Scientist: The binder covers a largely hydrophobic patch of two helices and a strand edge on an arginine repressor sequence from metagenomes.

The target is: MTSFDYAQNIVVLRTMPGLASAACAAIDGMEISGLVGSLAGDDTAILIMRDTGMAESFCSEIHKML

The starting nanobody is: QVQLQESGGGLVQAGGSLRLSCAASGSSFLILQNGWYRQAPGKQRELLASITYNGKTKYADSVKDRFTISRDNAKNTVYLQINSLKPEDTAVYYCNSLSIGPALEVGEYWGQGTQVTVSS

Here is the predicted structure of the unmutated complex.
């Protein structure tokens, strides 16, 4: 299952139930280039990137680190 | 997925120091953030310090002058240096991680804890 995906400049992140807010806070603390903001639900977080290229790069870098 | 093992606890005299370690193991994971917590008998677990993957730290006001969190990315290990220990620091100390696993899902993982006992 690919839990990281993007649509244009939007990255969708899946989390364990109740963890979306903590994930967003941690990601904000990493000061990632191109991250405009984030919104947390319960088990899903949405990251707004400045453009599609940055969304793709974010997903690619996370996948490479795994 | 991610397994955490704390070490470095023990019995120490007031005024002494300990260095707690939290080693992370498992396959294909990325740690976004680690935290150190403690829980004294009859009390709720409290957050003491946290550190992000890129090194940004935060501390509880109660410990910020005495405790230092750090990390060694090459060893997947997070440390908590605890100085000027007082009897009221006696507790079980836990580490956790907020990590992305192979399914690209973010999860929270905890170690089993290490006992710190401070004698007067």

How do they meet?

Colleague: Binder loops CDR1 and CDR2 lie against the helices, near target M65 and M30 respectively. CDR3 touches both helices and runs along the strand, where binder V106 forms backbone hydrogen bonds with target R14 and M16. Numbering is sequential along each chain, without an antibody scheme. These structures come from a model, and every binding effect is predicted by scoring them, with nothing measured.

Scientist: With that as the baseline, what do the binder swaps S28T, L30I and V106L do?

Colleague: Predicted binding is essentially unchanged. Binder I30 reaches target I62 and L66 as well as M65, while T28 still only grazes L66. Binder L106 loses target L13 but keeps the backbone hydrogen bonds, which need no particular side chain. The baseline stays.

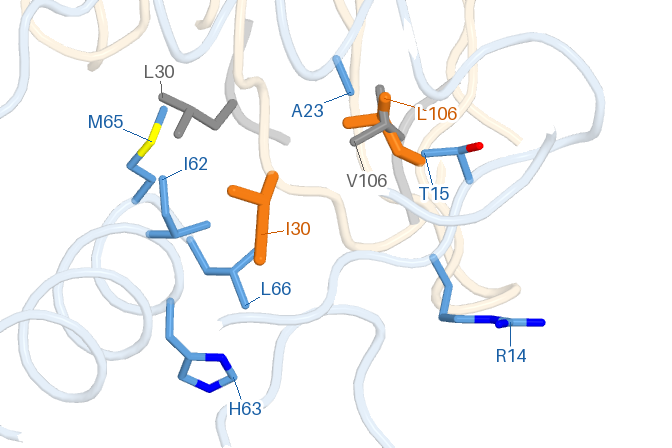
V106L and L30I near target R14, T15, A23, I62 and M65, with old side chains gray, new ones orange and target residues blue. Here and below, any dashes link polar atoms that lie close in one sampled model; a bond that most other predictions lack is treated as absent in the text.

Scientist: What about L32A with N54R?

Colleague: Predicted binding is greatly reduced. In the baseline, binder L32 brushes target A26 and M30, and binder N54 hydrogen-bonds to the M30 backbone. The variant cannot be placed reliably, so its contacts are unknown. Either losing leucine's bulk or fitting in a long, charged arginine could be responsible.

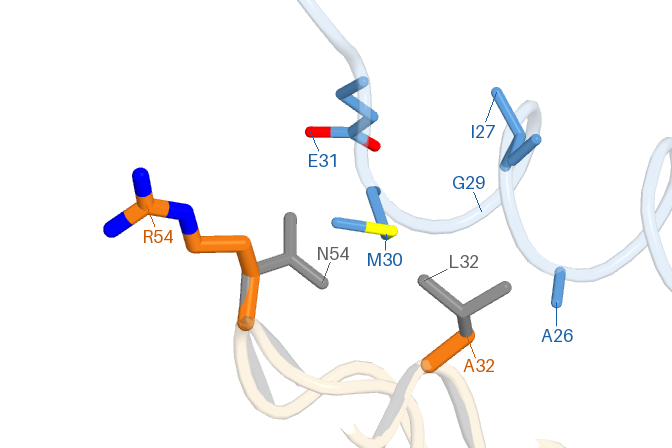
N54R and L32A laid onto the earlier pose, beside target A26, G29, M30 and E31.

Scientist: And S28K with G101R?

Colleague: Predicted affinity holds about level. Both positions only skim target L66, before and after, although binder Y53 gains contact with target M65. The new charges may simply point into solvent.

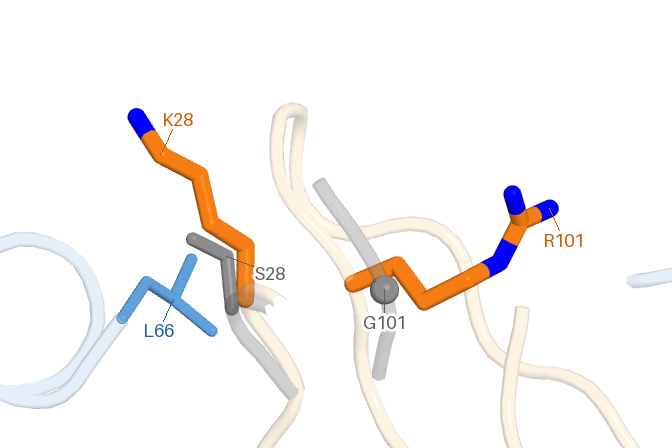
S28K and G101R beside target L66.

Scientist: How do two aromatics, L30F and N54Y, fare?

Colleague: They leave predicted binding much the same. Binder F30 adds target M30 and I62 to its M65 contact. Binder Y54 still rests on M30 but lacks asparagine's hydrogen bond, so a gain and a loss may cancel.

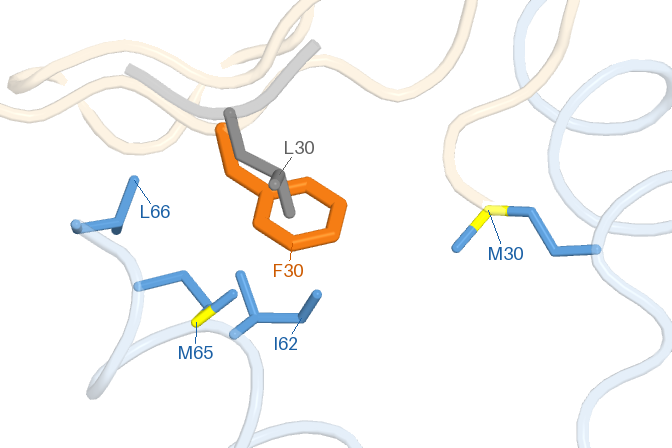
L30F among target M30, I62, M65 and L66.

Scientist: What happens with L98S, I100V and L104F?

Colleague: Predicted affinity decreases sharply. All three original residues make hydrophobic contacts: L98 with target L19 and A22, I100 with target F4, I62 and L66, and L104 with the target's N-terminal stretch and L66. No dependable pose emerges for the variant. Disrupted packing is plausible, but no single swap can be blamed.

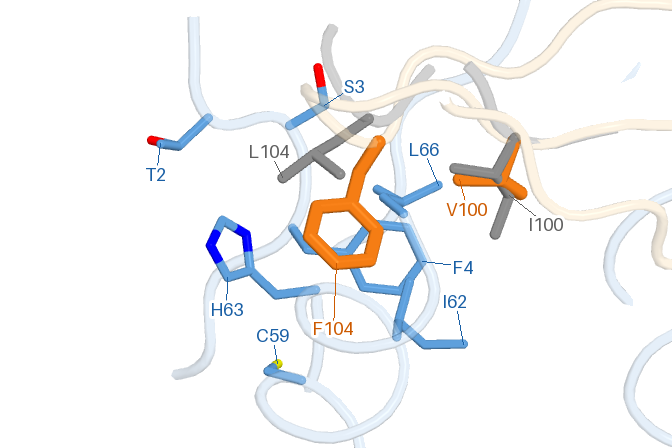
L104F and I100V overlaid on the earlier pose, near target S3, F4, I62 and L66.

Scientist: And S28M, F29L and E105S together?

Colleague: There is no appreciable change in predicted binding. Binder M28 drifts off target L66 as binder L29 settles against it. Binder S105 touches target R14 and T15, giving up glutamate's packing and hydrogen bond with M16. Small gains elsewhere may compensate.

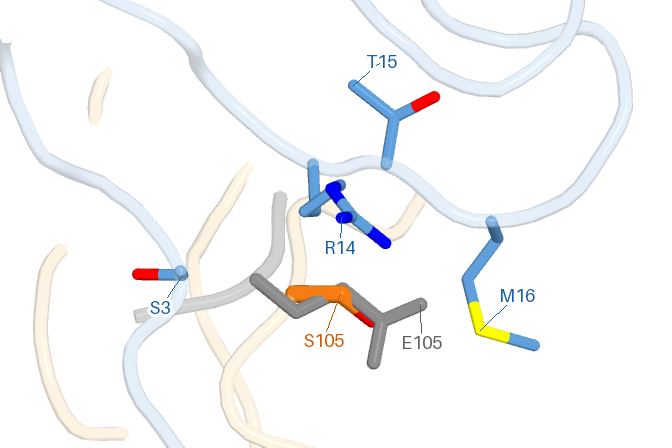
E105S beside target R14, T15 and M16.

Scientist: What do L30Q and L32P do?

Colleague: That variant is far inferior by the score. The original leucines face the target's helices, L30 against target M65 and L32 lightly against A26 and M30. The new pose is uncertain, but glutamine may suit this oily surface poorly, and proline could distort CDR1.

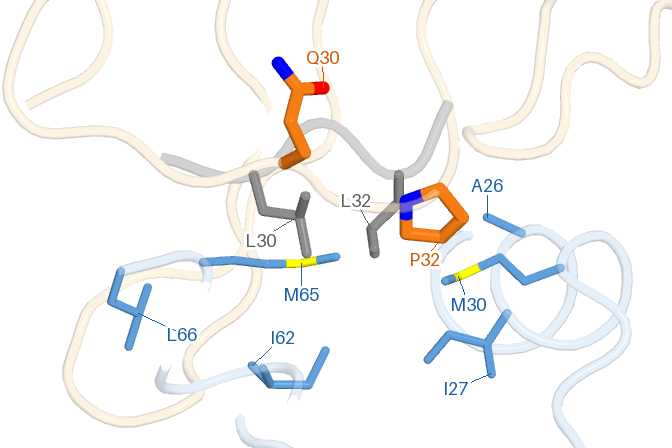
L32P and L30Q near target A26, M30, I62 and M65.

Scientist: What about E105Y alone?

Colleague: Predicted binding is much stronger, and this becomes the baseline. Tyrosine keeps glutamate's contacts with target T15 and M16, including the hydrogen bond to the M16 backbone, and adds R14. Serine also reaches R14, so the advantage probably lies in a broad ring covering all three. Elsewhere, binder L32 gains target I27, and binder N54 hydrogen-bonds to target G29 as binder K56 leaves it.

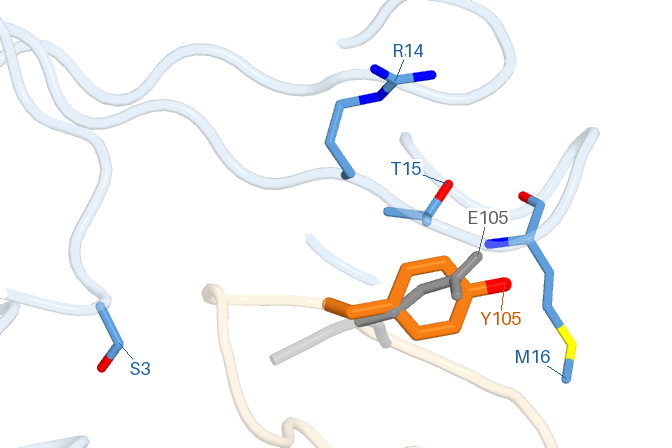
E105Y beside target R14, T15 and M16.

Scientist: From there, what do S28I and G101L do?

Colleague: They reduce predicted binding substantially. Binder I28 grazes target L66 just as serine does, while L101 loses glycine's faint contact with it. Such small differences don't explain the result. CDR3 might need glycine's flexibility, but the earlier tolerance of G101R argues against that.

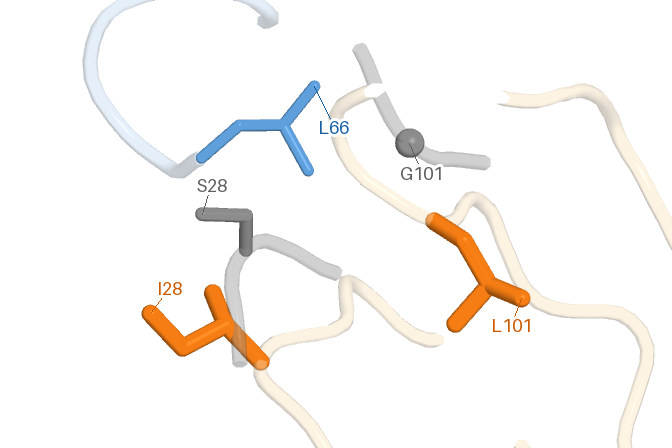
S28I and G101L around target L66.

Scientist: And S28I paired with Y109W?

Colleague: Predicted binding is again far weaker. Position 28 looks unchanged, but binder W109 lacks tyrosine's contact with target M16. Binder L104 also trades its backbone hydrogen bond with target R14 for one with S3, suggesting that CDR3 shifts. S28I is shared with the previous variant, though neither isolates it.

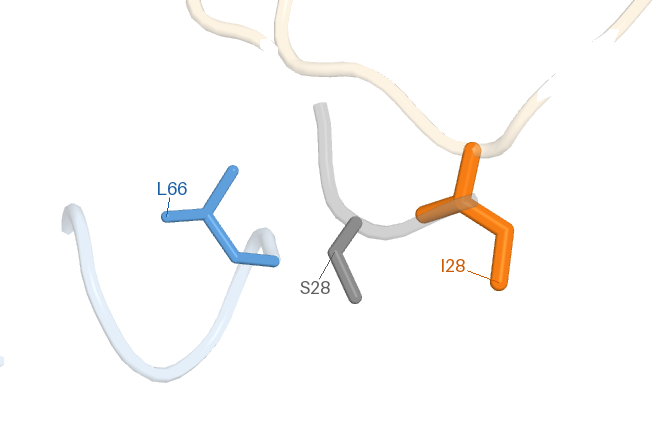
S28I beside target L66.

Scientist: What does Y109I do by itself?

Colleague: Predicted affinity decreases. Isoleucine makes no lasting contact where tyrosine lies against target M16, and a new contact between binder P102 and target L66 doesn't make up for it. Aromatic rings pack well against methionine, but W109 also loses this contact, so tyrosine's particular shape probably matters.

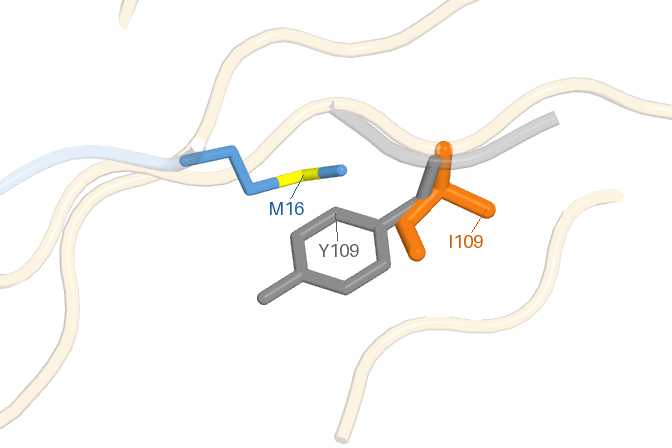
Y109I beside target M16.

Scientist: How about Y53L with E108D?

Colleague: The pair is inferior by the score. Binder position 53 still touches target M30, and 108 still touches target L19, while binder L32 loses target I27. Aspartate may hold its charge too close to the hydrophobic L19, but the contacts don't settle the cause.

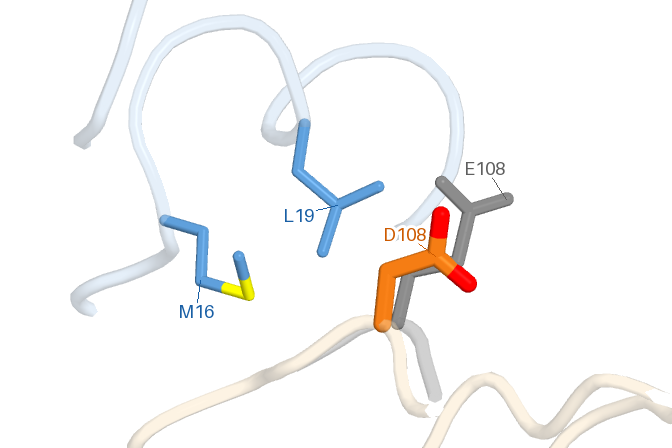
E108D near target M16 and L19.

Scientist: And Y53R?

Colleague: Predicted binding is about unchanged. Arginine lies against target M30 as tyrosine does, presumably using its hydrocarbon stem, so a ring seems unnecessary here. Binder L32 again loses target I27, which suggests that this loss alone costs little.

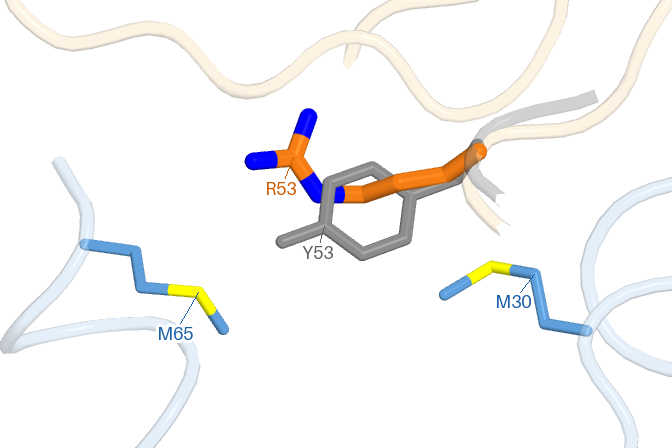
Y53R near target M30 and M65.

Scientist: What comes of N54K and E108V?

Colleague: Predicted binding is improved, and both swaps join the baseline. Binder K54 gives up asparagine's hydrogen bonds to the backbone of target G29 and M30, but packs along M30 and E31, where opposite charges may attract. Binder V108 keeps the contact with target L19 while removing a charge beside it. Either swap, or both, could supply the gain.

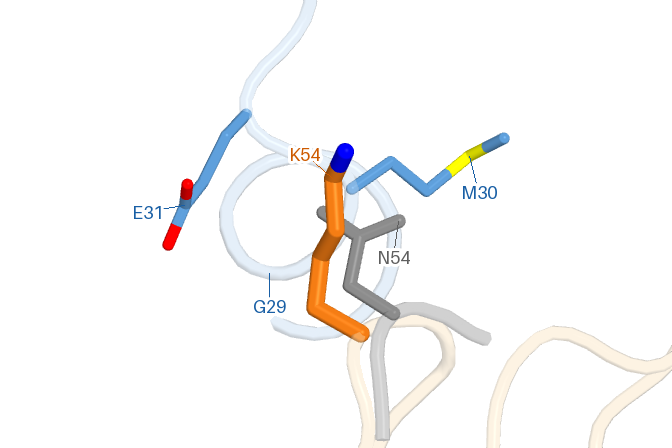
N54K beside target G29, M30 and E31.

Scientist: What happens when Y105F removes the hydroxyl?

Colleague: Predicted affinity hardly moves. Phenylalanine covers target R14, T15 and M16 just as tyrosine does, supporting the idea that the ring does the work. The baseline keeps Y105.

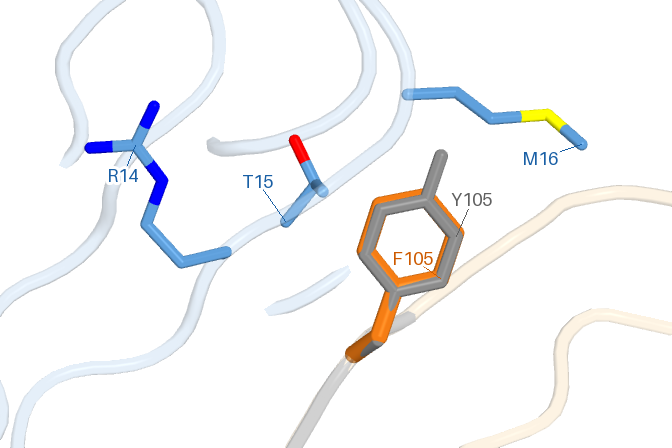
Y105F beside target R14, T15 and M16.

Scientist: And V108A?

Colleague: It is roughly equal by the score. Alanine still reaches target L19, so valine's extra bulk appears dispensable. The baseline stays as it is.

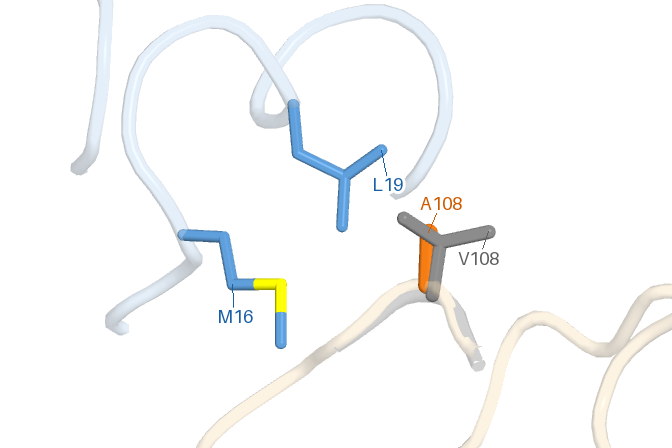
V108A near target M16 and L19.

Scientist: What if V108A comes with T52S and L98I?

Colleague: Predicted affinity increases, and all three enter the baseline. Binder position 98 moves from target L19 to A22 and A26, while binder A108 keeps L19. Binder S52 brushes target G29, where threonine has no consistent contact. Since V108A alone is neutral, the other swaps probably contribute. Isoleucine may fit the flat alanine face of the helix better, but its effect isn't isolated.

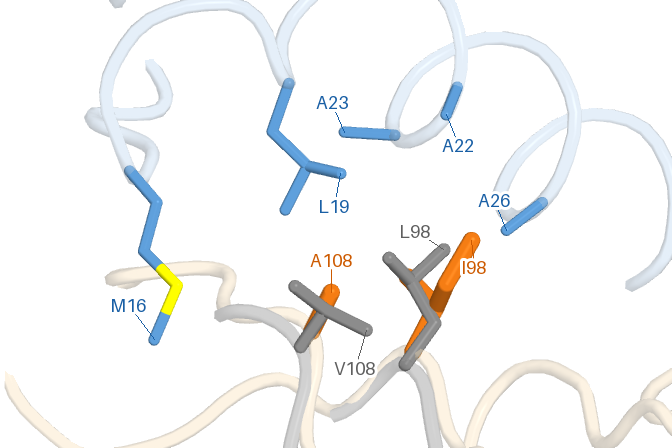
L98I and V108A near target L19, A22, A23 and A26.

Scientist: What about I100Y, G107R and Y109F?

Colleague: Predicted binding is severely reduced. In the baseline, binder I100 meets target I62, binder G107 sits close to target M16 and L19, and binder Y109 covers M16. The variant has no trustworthy pose. The much larger residues at 100 and 107 may crowd the interface, though Y109F could also play a part.

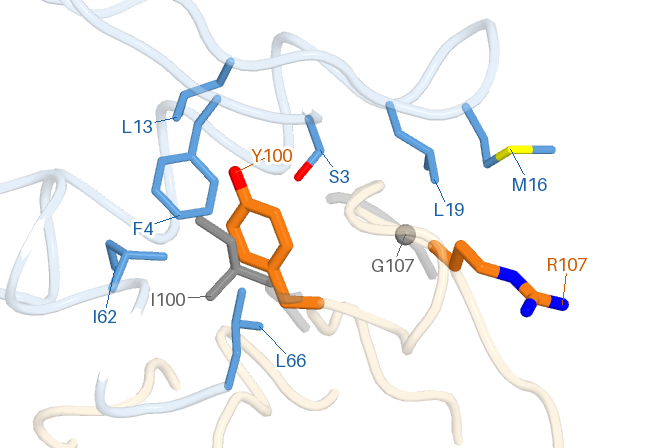
I100Y and G107R laid onto the earlier pose, near target M16, L19, I62 and L66.

Scientist: And S28Y, F29T and Y53M?

Colleague: These give much weaker predicted binding. Binder S28 and F29 only skim the target's C-terminal end, and binder Y53 rests on target M30. With no reliable placement for the variant, contacts can't explain the drop. Replacing phenylalanine with a small polar residue might unsettle CDR1.

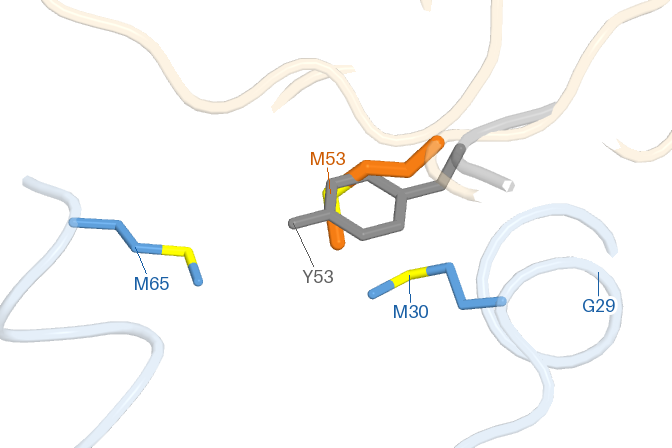
Y53M near target G29, M30 and M65.

Scientist: Which design comes out best overall?

Colleague: The one carrying T52S, N54K, L98I, E105Y and E108A. Its predicted binding is far stronger than the starting nanobody's, and its interface is modelled with confidence.

Its sequence is: QVQLQESGGGLVQAGGSLRLSCAASGSSFLILQNGWYRQAPGKQRELLASISYKGKTKYADSVKDRFTISRDNAKNTVYLQINSLKPEDTAVYYCNSISIGPALYVGAYWGQGTQVTVSS

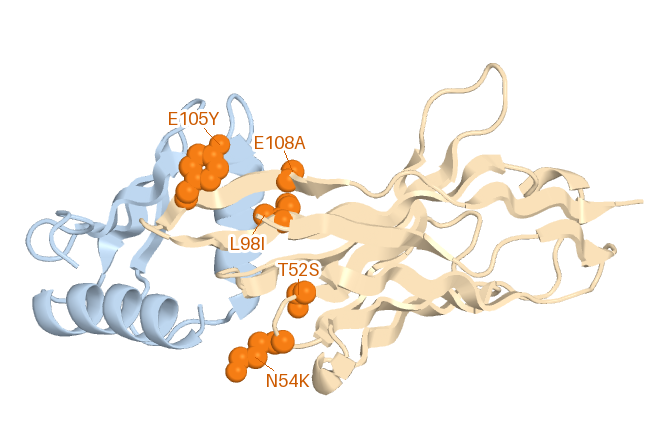
The whole final complex, with the target pale blue, the binder pale orange and side chains that differ from the start as orange spheres.

Scientist: So what does this target want from a binder?

Colleague: The predictions favor a CDR3 that pairs with the target's strand through the backbones of binder L104 and V106, with an aromatic ring at 105 over target R14, T15 and M16. That ring is the clearest single gain, and tyrosine or phenylalanine serves. Tyrosine is also preferred at binder 109, against target M16.

On the helices, they favor moderately sized hydrophobic residues: binder I98 on target A22 and A26, I100 on target I62, L30 on target M65, and L32 on target A26, I27 and M30. A small nonpolar residue at binder 108 and lysine at 54, near target E31, are favored as a pair, while 53 accepts tyrosine or arginine.

The predictions argue against losing binder Y109's contact. Less certainly, because those swaps come in groups, they discourage shrinking or making polar the hydrophobic residues of CDR1 and CDR3, proline at 32, isoleucine at 28, and bulky residues at 100 and 107.